The target is a carbonic anhydrase from Anaeroplasma; the sequence shown may be one domain of it.

Target sequence: MNKRIINKDLALSWLIEGNNDYMDAKQNHHGDISKEIRSHTHHHGQNPFAIIVSCSDSRVIPENIFMKGIGDLFVIRVAGNVLDDYGLASIEYALDHLDCKLIMVLGHTKCGAIGASLEGTHPSYIGLLTNHIKESIGNTMNPTLACKKNVLFEMNRIKKEVINNKEEFNDVLIVGGIYHTSTGKVQIL

Starting binder, 64 residues: DDILSPEEFQVKRAVKAYVRIARRRREKGDDEGAQKARTQMAELAEEYPDVAARFIKEHEEELR

The two are predicted to dock like this:
């Protein structure tokens, strides 16, 4: 309970090497989706080693990108990899109830939500999303820089609104990443 | 697998991770990083001697 066997540093290294495996794969590969792991997690519950905040983009599938399987990742997935109150609550749940010590905010190249935010204002619920992103990116018009700023903005929000509120979260590692849709590489920020 | 406690299962996962990391680093010519991963795995084995030793042995060929 006091100590994660898969600590934050191992967790990060394993994500990075999983992404390397993903990039090197000559055929479809995936993490463990066996009957055995399904049965184990059914009986004992989940014990994910990382929280991933990623985009809903159909090209961005965290388990595939990191070569991870059932029970490995706790995924919050919303267009633009943004966080609302439910996203923040989900992170708090994973930190508090699942004892996760690693959070990655994962942006990606060619993000439609970033592009839409740079184009101007939008009505209805899309406007809610793009206005949030506009806050994160400020005056930036470069899509690559905007993607990075959006990731950093959400990392800062997690730290201020969730991490800083509880002493037991002081050892949590927050990292940013950018998934490059062309190469498959997750660039660590 | 079915007889593993939650704790033993996490040790199994950690051993697998260290093995994969060490192999990948060695393949890239990062011998120092590979050795660091093996050292961290040995530290885990000191804490969980019976459980970790079993899983390390299961990956012996991959470590070579």
């Amino acid at each position: 309970m006091n100590k994660r066997i898969i600590n934050k540093d191992l967790a990060l290294s394993w994500l990075i090497e999983g992404n390397n495996d993903y990039m090197d794969a000559k055929q479809n590969h995936h993490g463990d989706i066996s009957k055995e792991i399904r049965s184990h997690t059914h009986h004992h519950g989940q014990n994910p080693f990382a929280i991933i905040v990623s985009c809903s983009d159909s090209r961005v599938i965290p388990e595939n990108i990191f070569m991870k399987g059932i029970g490995d990742l706790f995924v919050i997935r919303v267009a633009g990899n943004v966080l609302d109150d439910y996203g923040l609550a989900s992170i708090e749940y994973a930190l508090d109830h699942l004892d996760c010590k690693l959070i990655m905010v994962l942006g990606h190249t060619k993000c439609g939500a970033i592009g839409a935010s740079l184009e101007g204002t939008h009505p209805s619920y899309i406007g809610l999303l793009t206005n949030h992103i506009k806050e994160s990116i400020g005056n930036t018009m470069n899509p690559t820089l905007a993607c990075k700023k959006n990731v950093l903005f959400e990392m800062n929000r997690i730290k201020k609104e969730v991490i800083n509120n509880k002493e037991e979260f002081n050892d949590v590692l927050i990292v940013g990443g950018i998934y490059h849709t062309s190469t498959g590489k997750v660039q660590i920020l | 697998d079915d007889i593993l406690s939650p704790e033993e299962f996490q040790v199994k996962r950690a051993v697998k991770a260290y093995v994969r990391i060490a192999r990948r680093r060695r393949e890239k010519g990062d011998d120092e990083g590979a050795q660091k991963a093996r050292t961290q795995m040995a530290e885990l084995a000191e804490e969980y001697p019976d459980v970790a030793a079993r899983f390390i042995k299961e990956h012996e060929e991959e470590l070579r």

The structures and binding outcomes described here are all computed by a structure prediction model; none has been measured.

## A14I/R25S

Both edits fall in the binder's first helix. A14 is a small residue that lightly brushes target I5, I6 and L10, and I14 would give it a larger greasy side chain. R25 skims target S13 and E17, and S25 is shorter and uncharged.

The predicted effect is strongly negative, and the starting binder remains the working design. The model doesn't settle on a reliable placement for this variant, so there are no new contacts to interpret. One plausible reason is that isoleucine is too bulky where alanine sits close to the target, but the loss of R25's charge came along with it and the two can't be separated.

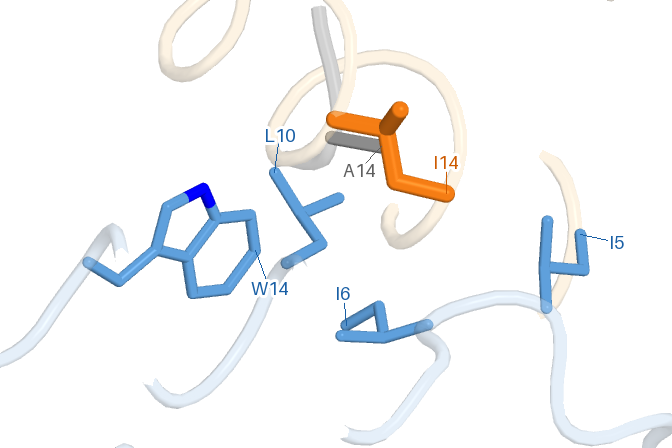
Close-up of A14I, with the old side chain in gray, the new one in orange and target residues I5, I6, L10 and W14 in blue. In every panel, a dashed line is a polar contact in that particular model; the text follows the consensus of the predictions, so the two can differ.

## Q10L/K28L

Q10, in the first helix, lies against target I5 and N47. K28, near the end of the same helix, only grazes target N20. Both edits replace a polar or charged side chain with leucine.

This variant has a negative predicted effect, so neither edit is carried forward. L10 still rests on I5 and N47, while L28 has no lasting contact with the target. Losses also appear at residues that weren't edited: binder R13 no longer touches target I6, I21 leaves W14, and E47 gives up its salt bridge with K3. Leucine is probably a poor match for the polar N47, though the K28 edit may share the blame.

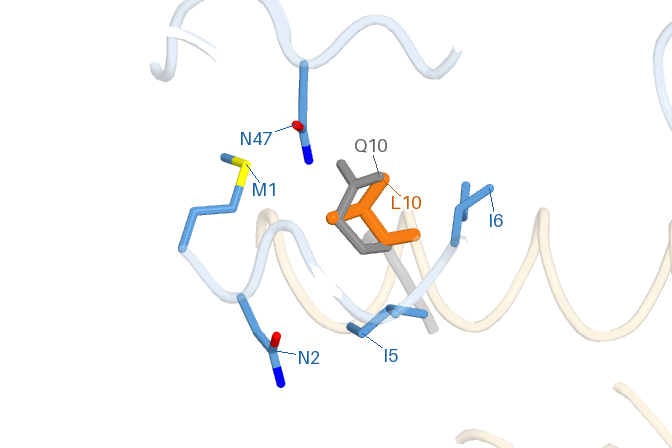
Close-up of Q10L, with target residues M1, N2, I5, I6 and N47.

## I21Y/L44V

I21 sits on the first helix and packs against target S13, W14 and E17. Y21 would be larger and aromatic, with a polar hydroxyl. The other edit is in the second helix, where L44 just reaches target I5 and V44 is a little smaller.

For this pair the predicted effect is negative, and by a large margin. The working design is unchanged. No trustworthy placement emerges, so what Y21 would touch is unknown. Tyrosine may simply be too big for the space isoleucine fills, but L44V was tested alongside it and its share is unresolved.

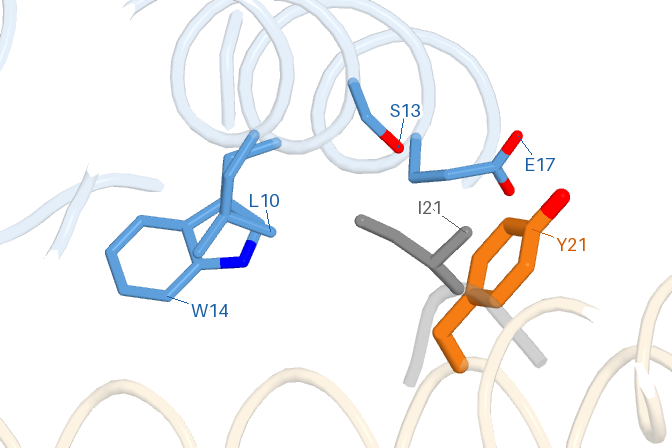
Close-up of I21Y, with target residues L10, S13, W14 and E17.

## Q10Y/E47D

Position 10 comes up again, this time with an aromatic residue replacing the glutamine that contacts target I5 and N47. In the second helix, E47 forms a salt bridge with target K3; D47 keeps the negative charge on a shorter side chain.

The model predicts a strongly negative effect, and the working design keeps Q10 and E47. The variant's position on the target is too uncertain to give contacts for either new residue. Tyrosine's bulk is a likely problem at position 10, but the shorter acid at 47 could also have cost something, and nothing here tells them apart.

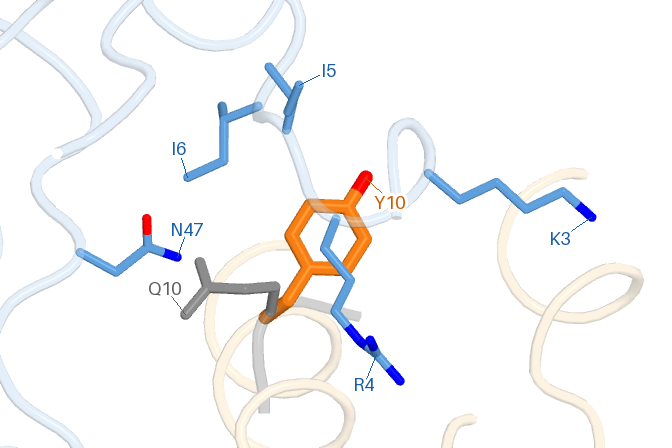
Close-up of Q10Y, with target residues K3, R4, I5, I6 and N47.

## I3M/P6R

These edits are at the start of the binder. I3, in the leading loop, has no lasting contact with the target, and M3 is a longer, more flexible greasy residue. P6, at the beginning of the first helix, packs on target H44; R6 brings length and a positive charge.

Here the predicted effect is positive. The variant becomes the working design, with M3 and R6 both carried forward. M3 now lies against target S39, H40, H43 and H44. R6 keeps its contact with H44 and adds a hydrogen bond from its side chain to that residue's backbone. Longer side chains probably let this end of the binder reach more of the target, but the gain belongs to the pair, not to either edit alone.

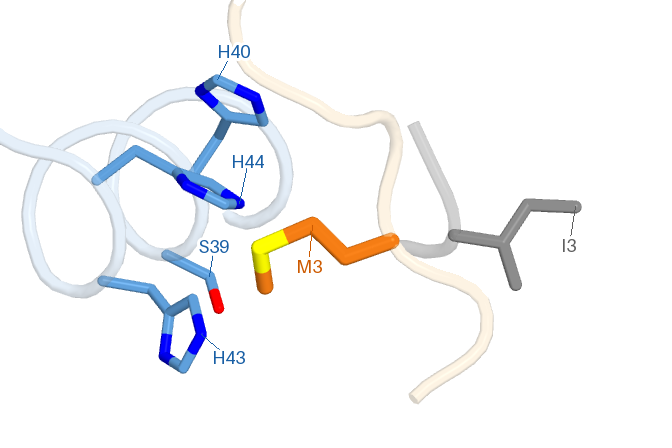
Close-up of I3M, with target residues S39, H40, H43 and H44.

## F9L/R13Q

F9 packs on target I37 and H40 from the first helix, and L9 would be smaller and no longer aromatic. One turn along, R13 touches target I6, hydrogen-bonds to the backbone of N47 and forms a salt bridge with D72. Q13 is polar but uncharged.

The predicted effect is negative, so the working design retains F9 and R13. L9 holds on to H40 but loses I37. Q13 still touches I6 and makes a hydrogen bond to D72, without the salt bridge or the bond to N47's backbone. Binder M3 also leaves S39, and I21 leaves W14. Losing the positive charge opposite D72 is a reasonable suspect, though F9L is not cleared by this result.

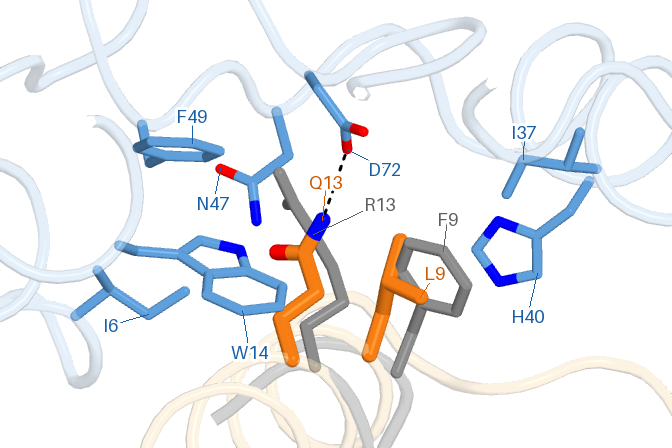
Close-up of R13Q and F9L, with target residues I6, W14, I37, H40, N47, F49 and D72.

## R6L/L44I

R6, now part of the working design, packs on target H44 and hydrogen-bonds to its backbone. L6 would be greasy and uncharged. L44 in the second helix barely meets target I5, and I44 is a same-sized greasy swap.

This variant's predicted effect is negative, and R6 and L44 stay. L6 shifts to target N47 and loses H44 altogether, while binder Q10 loses its own contact with N47. I44 meets I5 as lightly as L44 did. That makes the lost hydrogen bond at position 6 the likelier cause, since leucine's side chain can't form one, but the edits were not tested separately.

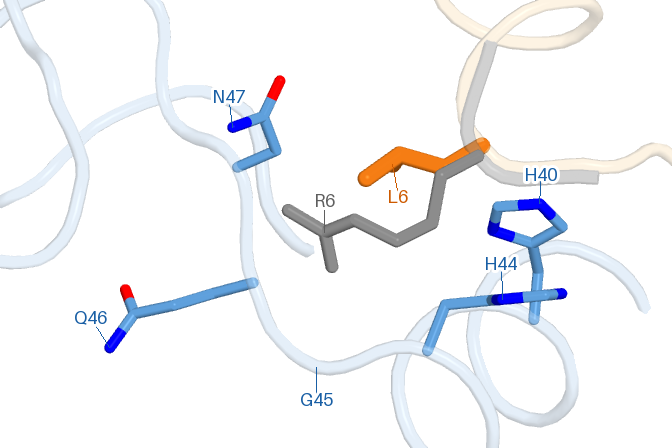
Close-up of R6L, with target residues H40, H44, G45, Q46 and N47.

## K16L/A17L

These neighbors sit midway along the first helix. K16 has no steady contact with the target. A17 is small and packs against target L10 and W14. Each edit puts a leucine in place.

The predicted effect is negative and large, and both edits are dropped. The model can't place this variant reliably, so the new leucines have no contacts to report. Leucine at 17 may be too large for a spot where alanine already lies against the target. The lost lysine charge at 16 is a second possibility.

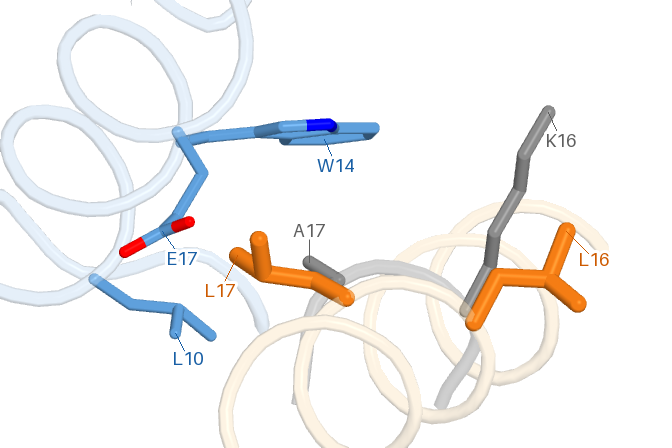
Close-up of A17L and K16L, with target residues L10, W14 and E17.

## A14M/I21F

Two positions seen before return together. A14 lightly touches target I5, I6 and L10, and M14 is much longer. I21 packs on S13, W14 and E17, and F21 is larger and aromatic, like the earlier tyrosine but without its hydroxyl.

Again the predicted effect is strongly negative, and the working design does not change. With no dependable placement, neither new side chain can be assigned contacts. Both edits add bulk on the face of the helix that meets the target, so crowding is a fair guess, but which position suffers more is unknown.

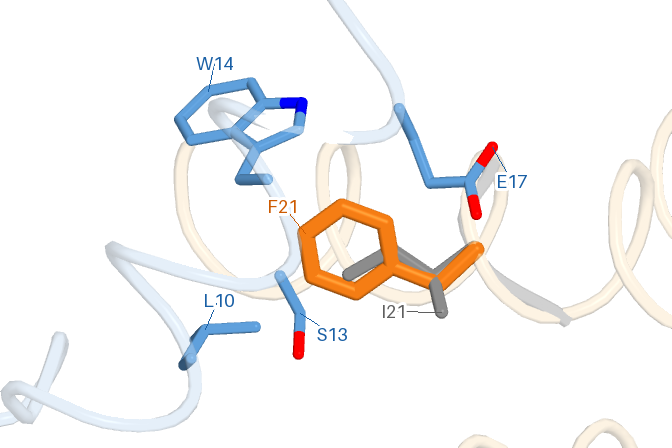
Close-up of I21F, with the variant laid onto the earlier design's pose and target residues L10, S13, W14 and E17.

## F9L/R20K

F9L is back with a different partner. F9 contacts target I37 and H40. R20, further along the first helix, has no steady target contact in the working design, and K20 keeps the positive charge on a different side chain.

The predicted effect is positive, and L9 and K20 both join the working design. L9 keeps the contacts with I37 and H40. K20 packs on target W14 and E17 and forms a salt bridge with D21, while binder I21 loses W14. The new charge pairing at K20 probably helps, although the credit belongs to the pair. F9L is evidently tolerated in this company, which shifts some suspicion for its earlier poor showing onto R13Q.

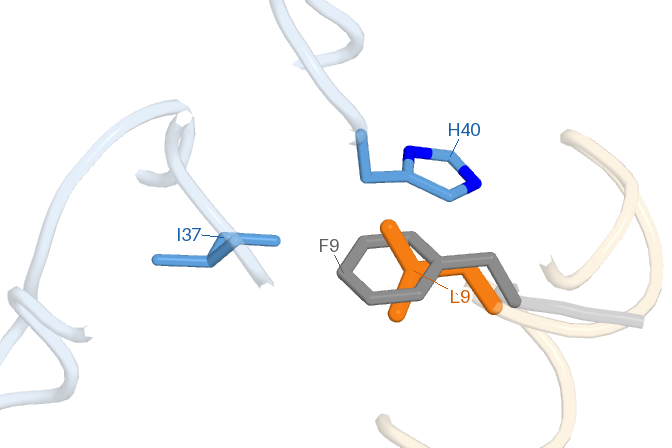
Close-up of F9L, with target residues I37 and H40.

## L4Q/L9E

L4 lies in the leading loop, and its backbone hydrogen-bonds to target H40 and H44. Q4 changes only the side chain, to a polar one. L9 packs on target I37 and H40, and E9 is negatively charged.

A large negative effect is predicted, so L4 and L9 remain. Q4 has no steady contact with the target, and E9 merely skims H40. Binder M3 loses S39, H40 and H43. Q10 gains a hydrogen bond to N47, but R13 now sits near target R4, a like charge. An acid is probably a poor substitute for leucine beside the greasy I37, though the lost backbone bonds at position 4 may matter as much.

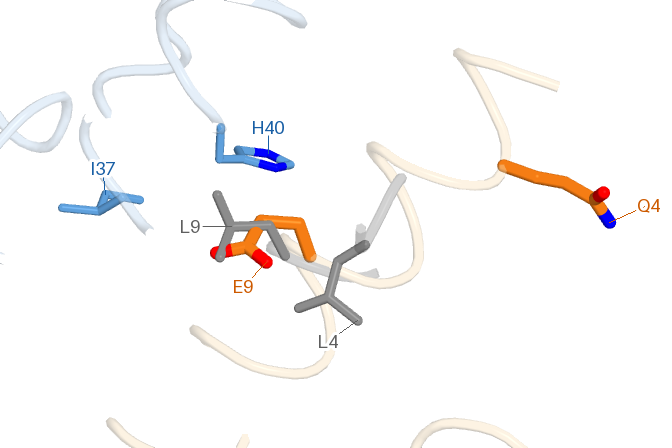
Close-up of L9E and L4Q, with target residues I37 and H40.

## I21E/E47W

In the working design I21 packs on target S13 and E17, and E21 would replace it with an acid. E47, in the second helix, now only grazes target K3, and W47 is a large aromatic residue.

The predicted effect is strongly negative, and neither edit is kept. The model finds no placement worth trusting, so no contacts can be given. Glutamate at 21 would bring a negative charge close to the target's own E17, which likely repels it. E47W could contribute too.

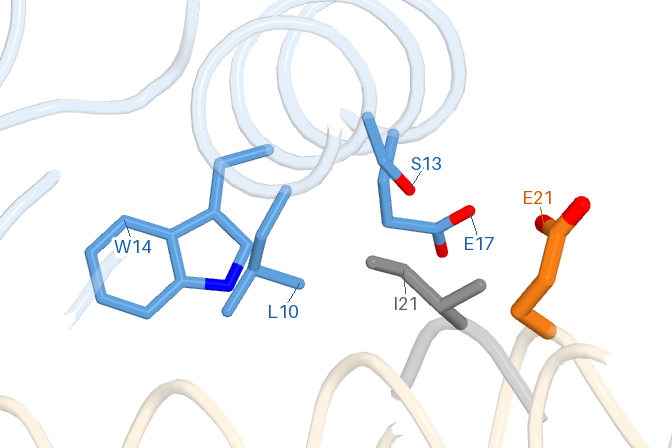
Close-up of I21E, with target residues L10, S13, W14 and E17.

## Q10E

This is a single edit. Q10 packs on target I5 and N47, and E10 has nearly the same size but carries a negative charge.

The predicted effect is positive, and E10 enters the working design. It forms a salt bridge with target R4, packs on I5 and I6, and hydrogen-bonds to N47. Nearby, R6 gains hydrogen bonds to N47 and to the backbone of Q46. In exchange, L9 loses I37 and V11 loses I5. Because nothing else changed, the gain can be assigned to this edit, and the likely reason is the opposite charge offered to R4.

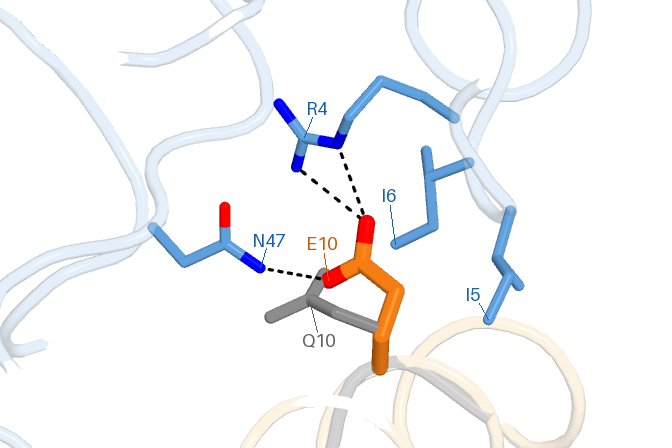
Close-up of Q10E, with target residues R4, I5, I6 and N47.

## V51S

Another single edit, this time in the binder's third helix. V51 has no steady contact with the target. S51 is smaller and polar.

The predicted effect is neutral, and the working design keeps V51. S51 doesn't contact the target either, which fits a position that takes no direct part in the interface.

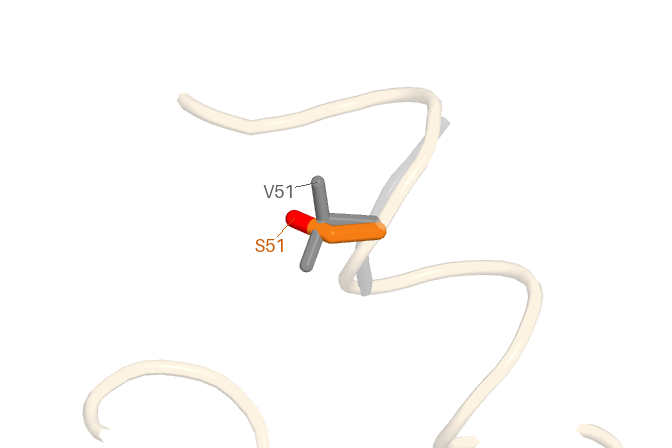
Close-up of V51S, with no target residue close enough to be drawn.

## A17V

A17 is tested alone here. It packs on target L10 and W14, and V17 is only modestly larger.

Even so, the predicted effect is negative and large, and A17 stays. V17 still touches L10 and W14, so the damage shows elsewhere. Binder R6 leaves H44, and R13 loses both I6 and its hydrogen bond to N47's backbone, though it gains W14. E10 picks up a hydrogen bond to the backbone of I6. The extra bulk probably shifts the helix enough to disturb its neighbors.

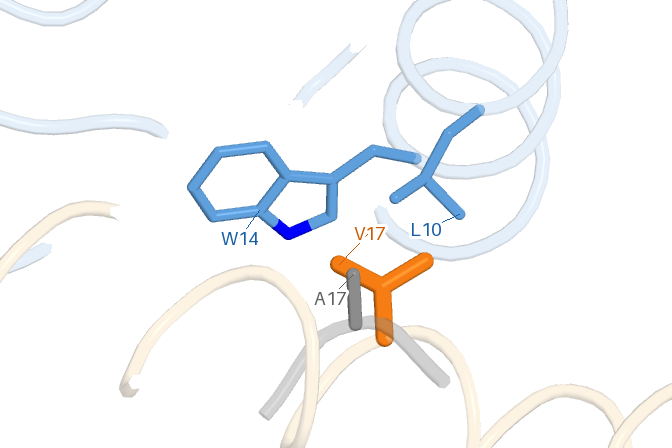
Close-up of A17V, with target residues L10 and W14.

## R6L/A14L

R6 is now better connected than when leucine was first tried there. It packs on target H44 and N47, and its side chain hydrogen-bonds to N47 and to the backbones of H44 and Q46. A14 still brushes I5, I6 and L10. Both become leucine.

The predicted effect is strongly negative, and the working design stands. No reliable placement is found, so the new contacts are unknown. Leucine can't replace the arginine's hydrogen bonds, which may explain part of the result, with added bulk at 14 as a possible second cause.

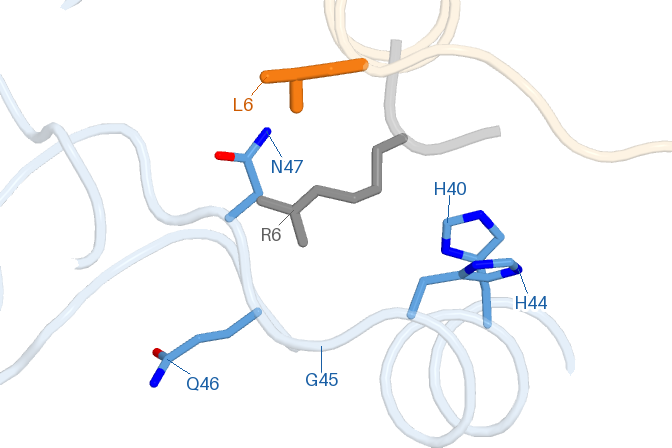
Close-up of R6L, with target residues H40, H44, G45, Q46 and N47.

## A14G/R24M

This time A14, with its light contacts to I5, I6 and L10, is made smaller. R24, toward the far end of the first helix, packs on target E17 and N20 and forms salt bridges with E17, D21 and D24. M24 is of similar length but uncharged.

The pair has a large negative predicted effect, and neither edit is carried forward. G14 no longer reaches L10. M24 still packs on E17 and N20, but every salt bridge is gone. E10 also loses I6 and K20 loses W14, while R13 gains W14 and L44 gains I5. Removing a positive charge from an acidic patch is the likeliest cost, though A14G may add to it.

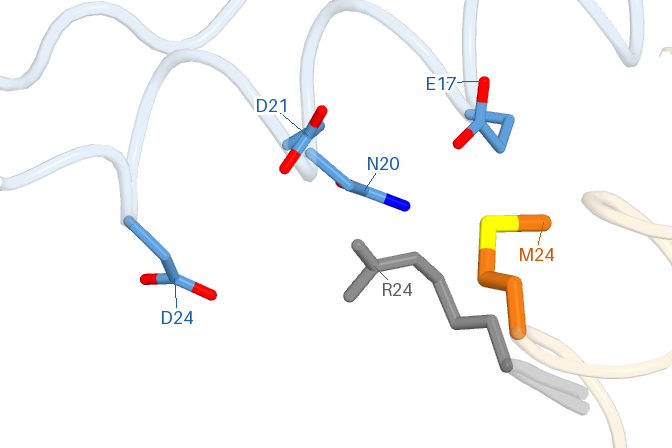
Close-up of R24M, with target residues E17, N20, D21 and D24.

## The best design

The best design is the one that took up Q10E. It carries I3M, P6R, F9L, R20K and Q10E.

Best design: DDMLSREELEVKRAVKAYVKIARRRREKGDDEGAQKARTQMAELAEEYPDVAARFIKEHEEELR

Against the starting binder, the predicted effect is positive and large.

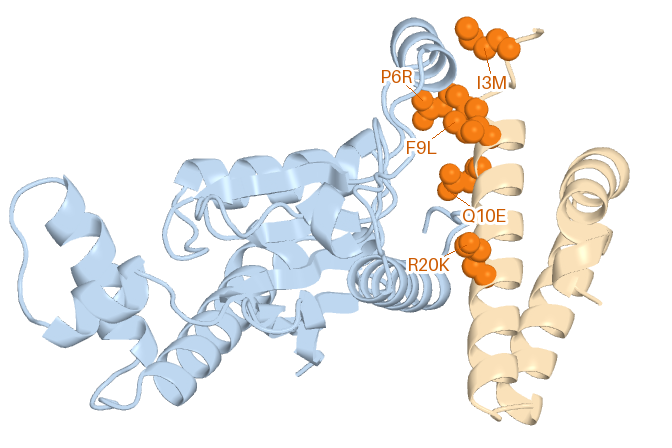
The whole complex, with the target in pale blue, the binder in pale orange and the side chains that differ from the start shown as orange spheres.

## What this target wants from a binder

The predictions favor a first helix that carries most of the interface, with a different chemistry at each end and small residues between.

At the start of the binder, they favor a long, flexible greasy residue at 3 and arginine at 6, near target H40, H44 and N47. Leucine at 6 fared badly both times, always with a partner. Position 9 suits leucine; glutamate there did poorly alongside L4Q.

Position 10 has the clearest positive lesson: glutamate, tested alone, pairs with target R4. Leucine and tyrosine did worse there, each in a pair. Arginine at 13 faces D72 and looks worth keeping, though its only replacement was tested together with F9L.

The middle of the helix should stay slim. Valine at 17, tested alone, was strongly unfavorable, and leucine there fared no better in a pair. At 14, larger residues and glycine all came out badly, always with a partner, so alanine is the safer choice. At 21, isoleucine outlasted tyrosine, phenylalanine and glutamate, with the same caution.

Further along, target E17, D21 and D24 call for positive charge. Arginine at 24 answers it, and lysine at 20 probably helps, although its salt bridge with D21 is absent from the best design's predicted contacts.

What to avoid, then, is bulk at 14 and 17, negative charge at 9 and 21, and the loss of positive charge at 24. Position 51 looks free to vary. The second helix remains unsettled, since its edits never came alone.